# Tuning a nanobody against the ribonuclease VapC

A lysine near the end of a helix in the bacterial ribonuclease VapC offers a binder both a hydrocarbon stem to lean on and a charged tip to pair with. Around it, this target presents aromatic and aliphatic side chains bordered by acidic ones.

Target sequence: MKRYVLDSYALIAYFEGEEGAETVAGIFKDALADKAEVFLCVVNWGEMYYIALREGGDDEAELYRSTLVKYPITIIEANKELTLQAARYKAFHRISYADAYAAALTKLRKAALVTGDKEFKSLEKEITIHWIN

Starting nanobody: EVQLVESGGGLVQAGGSLRLFCAASGFTVSRHNMAWLRQAPGKRREWVAMIAIDGFATYADSVKDRFTISRDNAKNTVSLQMNSLKPEDTAIYFCAAIRPRSYSDDGGRLHWGQGTQVTVSS

In silico complex, binder last:
């Protein structure tokens, strides 16, 4: 069974119909058919929310929050183990802390990270990346 | 320019049905996630249903199994079939499109119609 981690880039590409949206939709289809598992760190969930809130206000942010609940995504809380791995990635790579959480979850779940954010390029030796652009 | 026009609202007795329509111009409904939201008097606007670009439809718990969102790509429209209507479904219903960042517009990505009133009497 394939395992995927989404970051906020992937979620926003999906909700906004950007390049890569169809790839993310295919991953959700596989998850609905029990062919894949999809994970999202709560930190990256929050990143999606604040980007939507900043750019589109309460209506956009609440639309994304409410609809996402209906998708086959397991939201993973930020515990100390996950945070330790994220901190290590943040220390040694030029990525945001939120991106470090996505990378950390990808490593710990032995998943593939679904993203188009090229800042993850330096992590290709550490984690599997499923590029959507 | 992007435009969404809702229609099909009206007065209906509890237990009845209505079908709402949203006609889109200036963009293609099949290329966007499309949603219906509603706003009851004195309340914040709330999500009702969404149909994604791949056709996957999601619904708020309060309307699941009673409402159906669908898309007609040939007519460039989205519709909402509302069955078993309840007085608490009374609201202004809005069609919304989520606009891609690749559009060079202002900051808002939700584009709204003017809304259509649905009133359910007991």
């Amino acid at each position: 069974m394939k395992r995927y981690v989404l970051d906020s880039y992937a979620l926003i590409a999906y909700f906004e119909g950007e390049e890569g949206a169809e790839t993310v939709a295919g991953i959700f289809k596989d998850a609905l058919a029990d062919k894949a598992e999809v994970f999202l760190c709560v930190v990256n969930w929050g990143e999606m929310y604040y980007i939507a809130l900043r750019e589109g206000g309460d209506d956009e942010a609440e639309l994304y929050r409410s609809t996402l609940v209906k998708y086959p995504i397991t939201i993973i809380e930020a515990n100390k183990e996950l945070t330790l791995q994220a901190a290590r990635y943040k220390a040694f790579h030029r990525i945001s802390y939120a991106d470090a959480y996505a990378a950390a979850l990808t490593k710990l779940r032995k998943a593939a990270l679904v993203t188009g954010d090229k800042e993850f390029k330096s992590l290709e030796k550490e984690i599997t990346i499923h590029w959507i652009n | 320019e992007v435009q969404l026009v809702e229609s099909g609202g009206g007065l209906v007795q509890a237990g009845g049905s209505l079908r709402l329509f949203c006609a889109a111009s200036g963009f293609t409904v099949s290329r966007h996630n499309m949603a219906w939201l509603r706003q009851a008097p004195g309340k914040r606007r709330e999500w009702v249903a969404m149909i994604a670009i791949d056709g996957f439809a999601t619904y708020a718990d309060s309307v699941k199994d009673r409402f159906t969102i669908s898309r007609d790509n040939a007519k460039n429209t989205v519709s909402l079939q509302m069955n078993s209507l309840k007085p608490e479904d009374t609201a202004i219903y809005f069609c919304a499109a989520i606009r891609p960042r690749s559009y060079s517009d202002d900051g808002g990505r939700l584009h709204w119609g003017q809304g259509t009133q649905v009133t359910v009497s007991s």

All structures and binding effects here are computed, and only experiments could confirm them. Numbering runs sequentially along each chain, without an antibody scheme. Each candidate adds one mutation to the reference, the best nanobody so far.

## 1. Asp54 to Lys

What does reversing a charge in the binder's CDR2 loop do?

Result: Computed binding goes down. Asp54 rests against target Ala25, and Lys keeps that contact while reaching target Glu22 without forming a salt bridge. Binder Ile53 also gains target Gly17, so the contacts do not explain the decline.

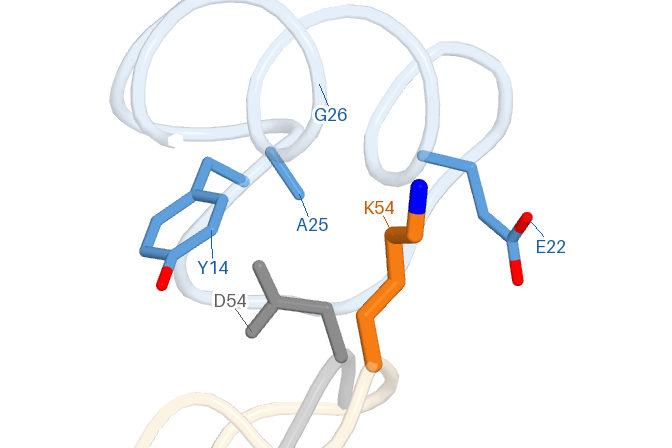
Asp54 to Lys, with the old side chain gray, the new one orange, and target Tyr14, Glu22, Ala25 and Gly26 blue. The close-ups each come from a single predicted structure, whose polar contacts are dashed; the text follows the consensus of the predictions, so the two can differ.

## 2. Thr28 to Ala

Does trimming this CDR1 side chain matter?

Result: Computed binding is about the same, and Thr stays. Neither residue holds a lasting contact with VapC, which probably explains the tolerance, although binder Arg101 stops packing against target Glu16.

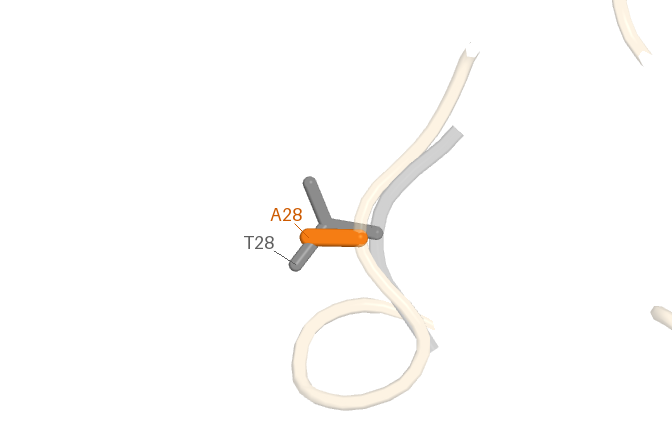
Thr28 to Ala, with no target residue near enough to draw.

## 3. Gly108 to Asn

What happens when a CDR3 glycine acquires a side chain?

Result: The mutation is computed to be unfavorable. Both residues only graze target Glu55, while binder Asn33 and Ala52 gain packing on target Phe15 and Tyr14, respectively. The cost may lie in the backbone, since glycine allows turns that other residues make less easily.

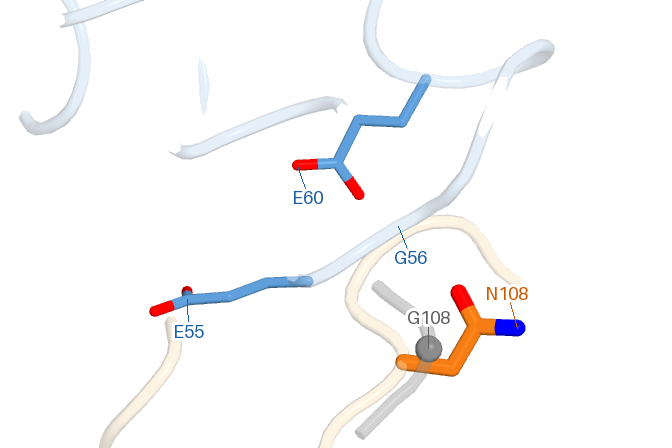
Gly108 to Asn beside target Glu55, Gly56 and Glu60.

## 4. Ala57 to Ile

How does a larger, branched side chain fare at this CDR2 position?

Result: Computed binding goes up, and Ile57 joins the reference. Neither Ala nor Ile steadily touches the target, so any benefit is presumably indirect, perhaps through the shape of the loop.

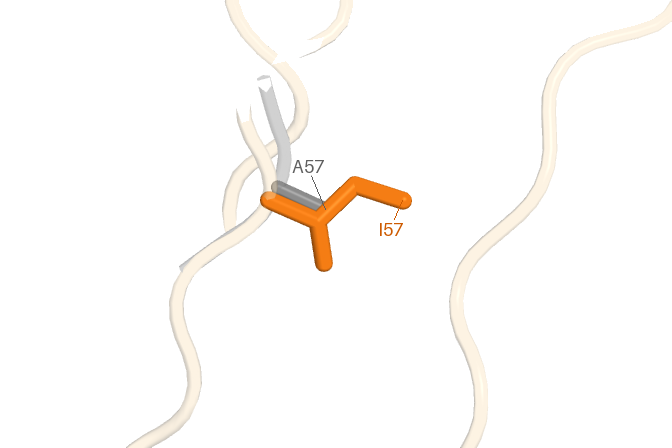
Ala57 to Ile, with no target residue within drawing range.

## 5. Ile53 to Phe

What follows from placing an aromatic ring here in CDR2?

Result: This candidate is computed to be favorable and becomes the reference. Ile53 has no stable target contact in the previous reference, whereas Phe lies against target Tyr14, Ala21, Glu22 and Ala25. Binder Arg109 loses a backbone hydrogen bond to target Glu60. A broad ring suits a helix face, though the gain could also come from removing Ile.

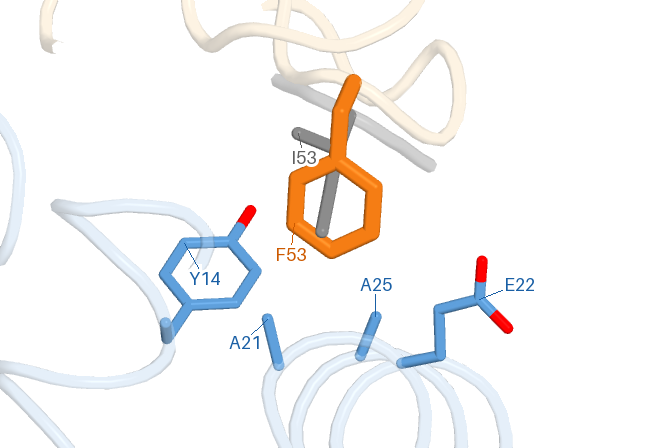
Ile53 to Phe with target Tyr14, Ala21, Glu22 and Ala25.

## 6. Asn33 to Ser

How does CDR1 respond to a shorter polar residue?

Result: There is little computed change, so Asn remains. Its hydrogen bonds to the backbone of target Tyr14 and Phe15 disappear, Ser only brushes Phe15, and some packing is lost elsewhere. A new hydrogen bond from binder Asp54 to target Tyr14 may compensate.

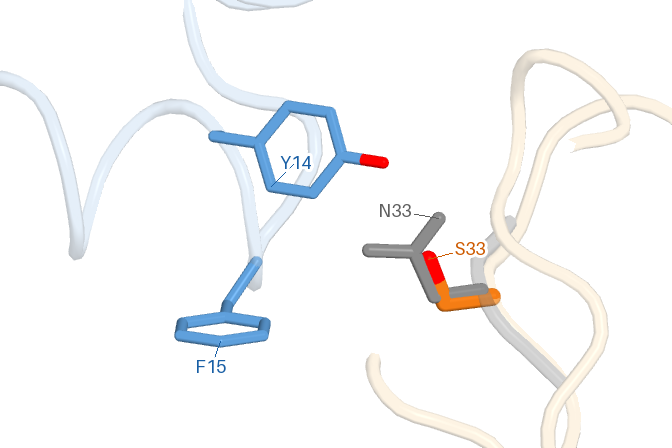
Asn33 to Ser beside target Tyr14 and Phe15.

## 7. Ala52 to Ile

What does extra hydrophobic bulk do at this CDR2 position?

Result: Computed binding goes down sharply. Ala52 lightly touches target Tyr14 and Tyr71. Ile packs against Tyr14, but binder Met50 loses target Phe15 and Tyr71, suggesting that the added volume disturbs the fit against this aromatic cluster.

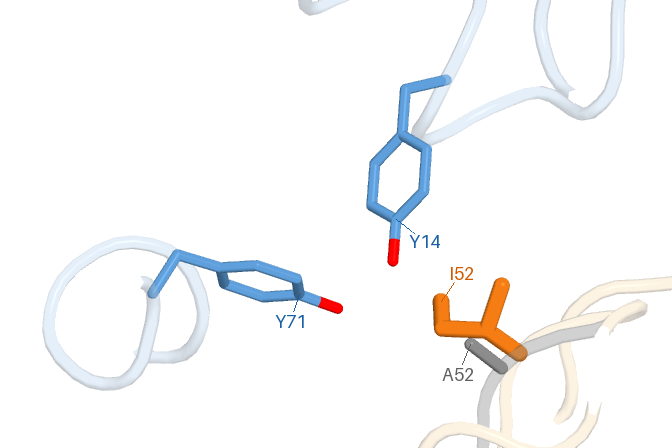
Ala52 to Ile with target Tyr14 and Tyr71.

## 8. Ala52 to Val

And what about valine, one carbon smaller than isoleucine?

Result: It too is computed to be unfavorable, though less severely, and Ala stays. Val meets target Tyr14, binder Met50 loses the same partners, and binder Phe53 loses target Ala25. The trend from Ala through Val to Ile suggests limited room.

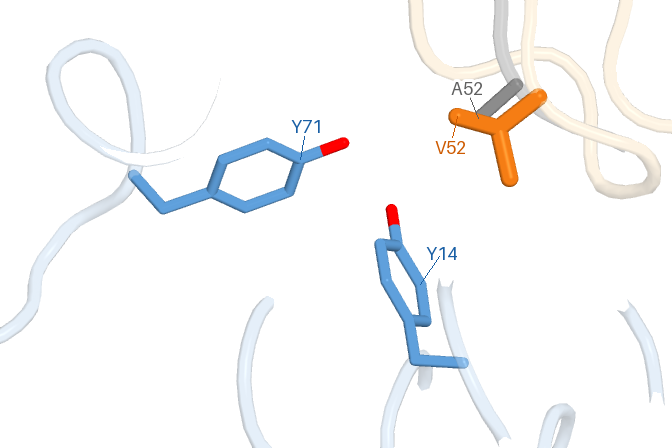
Ala52 to Val with target Tyr14 and Tyr71.

## 9. Ile98 to Lys

How does a positive charge fare at this CDR3 position?

Result: Computed binding goes down. Ile98 contacts target Glu16, Leu63 and Tyr64. Lys forms salt bridges with target Glu16 and Glu60 but gives up Leu63 and Tyr64, and binder Leu110 loses target Asp59. The ion pairs apparently do not repay the lost nonpolar packing.

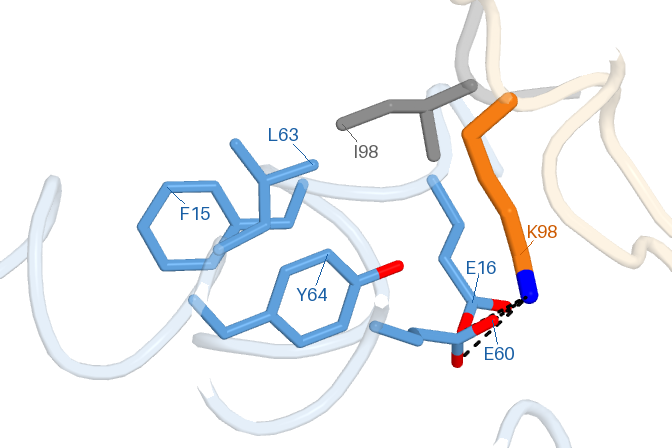
Ile98 to Lys among target Phe15, Glu16, Glu60, Leu63 and Tyr64.

## 10. Arg99 to Leu

What if the next CDR3 residue trades its charge for a hydrophobic side chain?

Result: Computed binding goes up, and Leu99 is carried forward. Both residues merely skim target Glu16, but their neighbors' contacts change. Binder Ile98 gains target Phe15, while target Glu55 gains packing from binder Arg101 and a backbone-to-backbone hydrogen bond with binder Gly108. The loop may settle better overall, despite losses that include Arg101's salt bridge to Glu16.

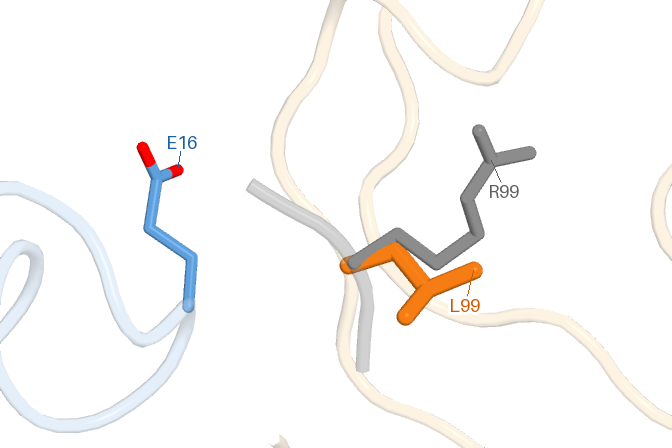
Arg99 to Leu near target Glu16.

## 11. Arg101 to Val

What comes of replacing another CDR3 arginine with a nonpolar residue?

Result: The mutation is computed to be roughly neutral, and Arg stays. Packing and a salt bridge with target Glu55 give way to a faint touch on target Glu16. That ion pair seems to contribute little net benefit.

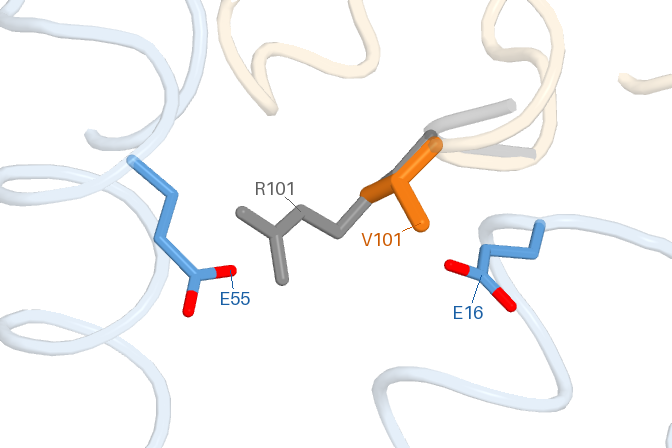
Arg101 to Val near target Glu16 and Glu55.

## 12. Phe53 to Pro

How does proline compare with the aromatic ring in CDR2?

Result: Computed binding holds about level, and the reference keeps Phe. Pro retains none of the ring's contacts with target Tyr14, Ala21, Glu22 and Ala25. Binder Asp54 also loses target Ala25, and binder Tyr59 its hydrogen bond to target Lys70. Ring packing alone therefore cannot explain this position's preferences, and loop shape may matter too.

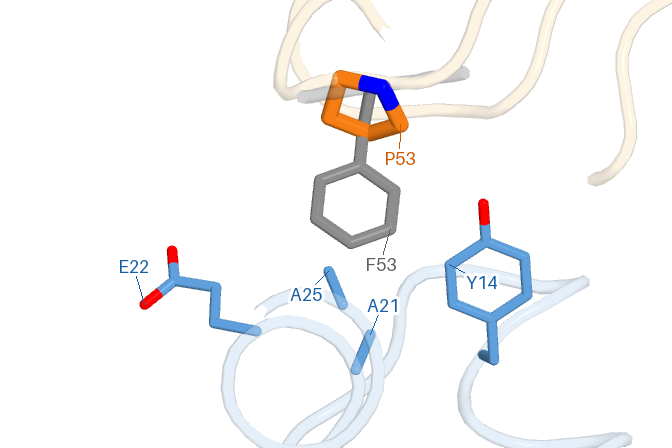
Phe53 to Pro with target Tyr14, Ala21, Glu22 and Ala25.

## 13. Ile98 to Phe

What if this CDR3 position stays hydrophobic but becomes aromatic?

Result: The change is computed to be unfavorable. Both side chains contact target Phe15, Leu63 and Tyr64, and some contacts appear elsewhere, but binder Gly108 loses its backbone hydrogen bond with target Glu55. The larger ring may push the loop out of place.

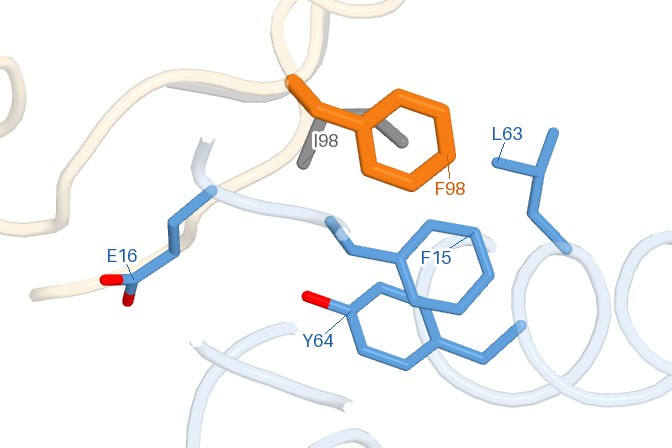
Ile98 to Phe among target Phe15, Glu16, Leu63 and Tyr64.

## 14. Thr58 to Tyr

What happens when this CDR2 hydroxyl sits on a long aromatic side chain?

Result: Computed binding goes down. Thr58 leans on target Lys70, and Tyr additionally reaches target Thr67. However, Lys70 loses its packing with binder Trp47 and its hydrogen bond to the backbone of binder Tyr59. The ring probably disrupts the arrangement around the lysine.

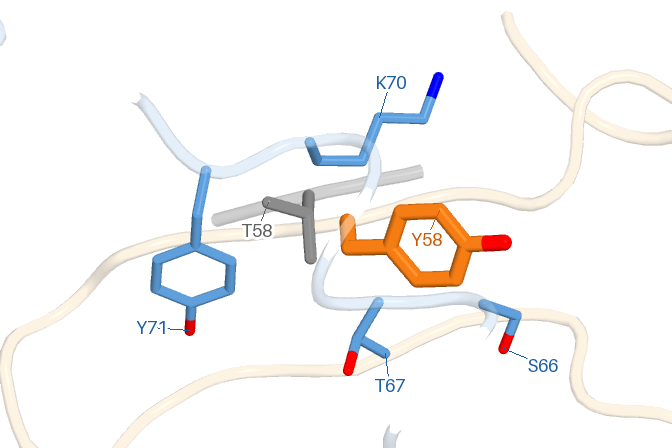
Thr58 to Tyr beside target Ser66, Thr67, Lys70 and Tyr71.

## 15. Leu110 to Lys

What does a positive charge do late in CDR3?

Result: This candidate is computed to be unfavorable. Leu110 nestles against target Asp59, Glu60 and Leu63, whereas Lys finds no lasting partner. Binder Arg101 and Arg109 lose packing as well. Even beside acids, this position appears to need a nonpolar surface.

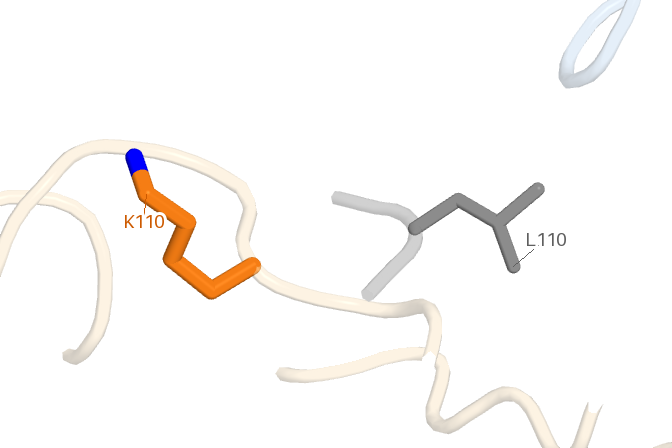
Leu110 to Lys, with the old binder laid onto the new pose and no target residue close enough to draw.

## What VapC wants from a binder

The best design combines Ala57 to Ile, Ile53 to Phe and Arg99 to Leu. Its computed binding is far better than that of the start, and its interface is predicted with confidence.

Final nanobody: EVQLVESGGGLVQAGGSLRLFCAASGFTVSRHNMAWLRQAPGKRREWVAMIAFDGFITYADSVKDRFTISRDNAKNTVSLQMNSLKPEDTAIYFCAAILPRSYSDDGGRLHWGQGTQVTVSS

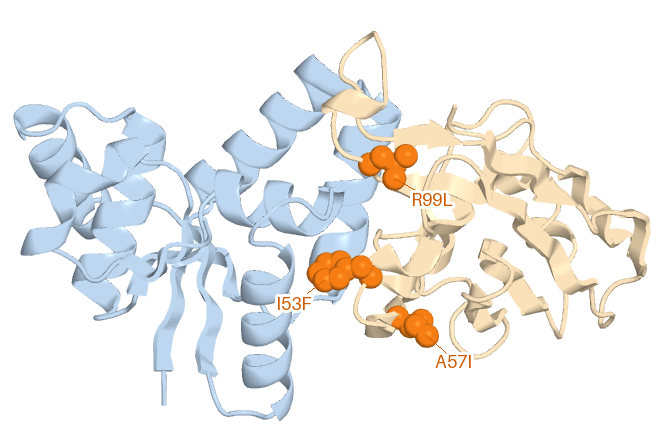
The final complex, with the target pale blue, the binder pale orange and side chains that differ from the start as orange spheres.

The predictions favor a closely fitted hydrophobic center. Binder Ile98 covers target Phe15, Leu63 and Tyr64, with binder Trp47 and Leu110 also meeting Leu63, and binder Met50 and Phe56 meeting target Tyr71. Medium aliphatic side chains are preferred at binder positions 98 and 110, and small Ala at 52.

Around that center, the modelled salt bridges join binder Arg45 to target Asp59, binder Arg109 to target Glu16, Glu55 and Glu60, and binder Asp61 to target Lys70, though no candidate tests them directly. A compact Thr at binder position 58 preserves the contacts around that lysine.

In the binder's loops, the predictions favor Phe or Pro at 53, Gly at 108, and Ile57 and Leu99 despite their scant target contact. They disfavor added bulk at 52, aromatic rings at 58 and 98, and lysine at 54, 98 or 110, however acidic the neighboring target surface looks.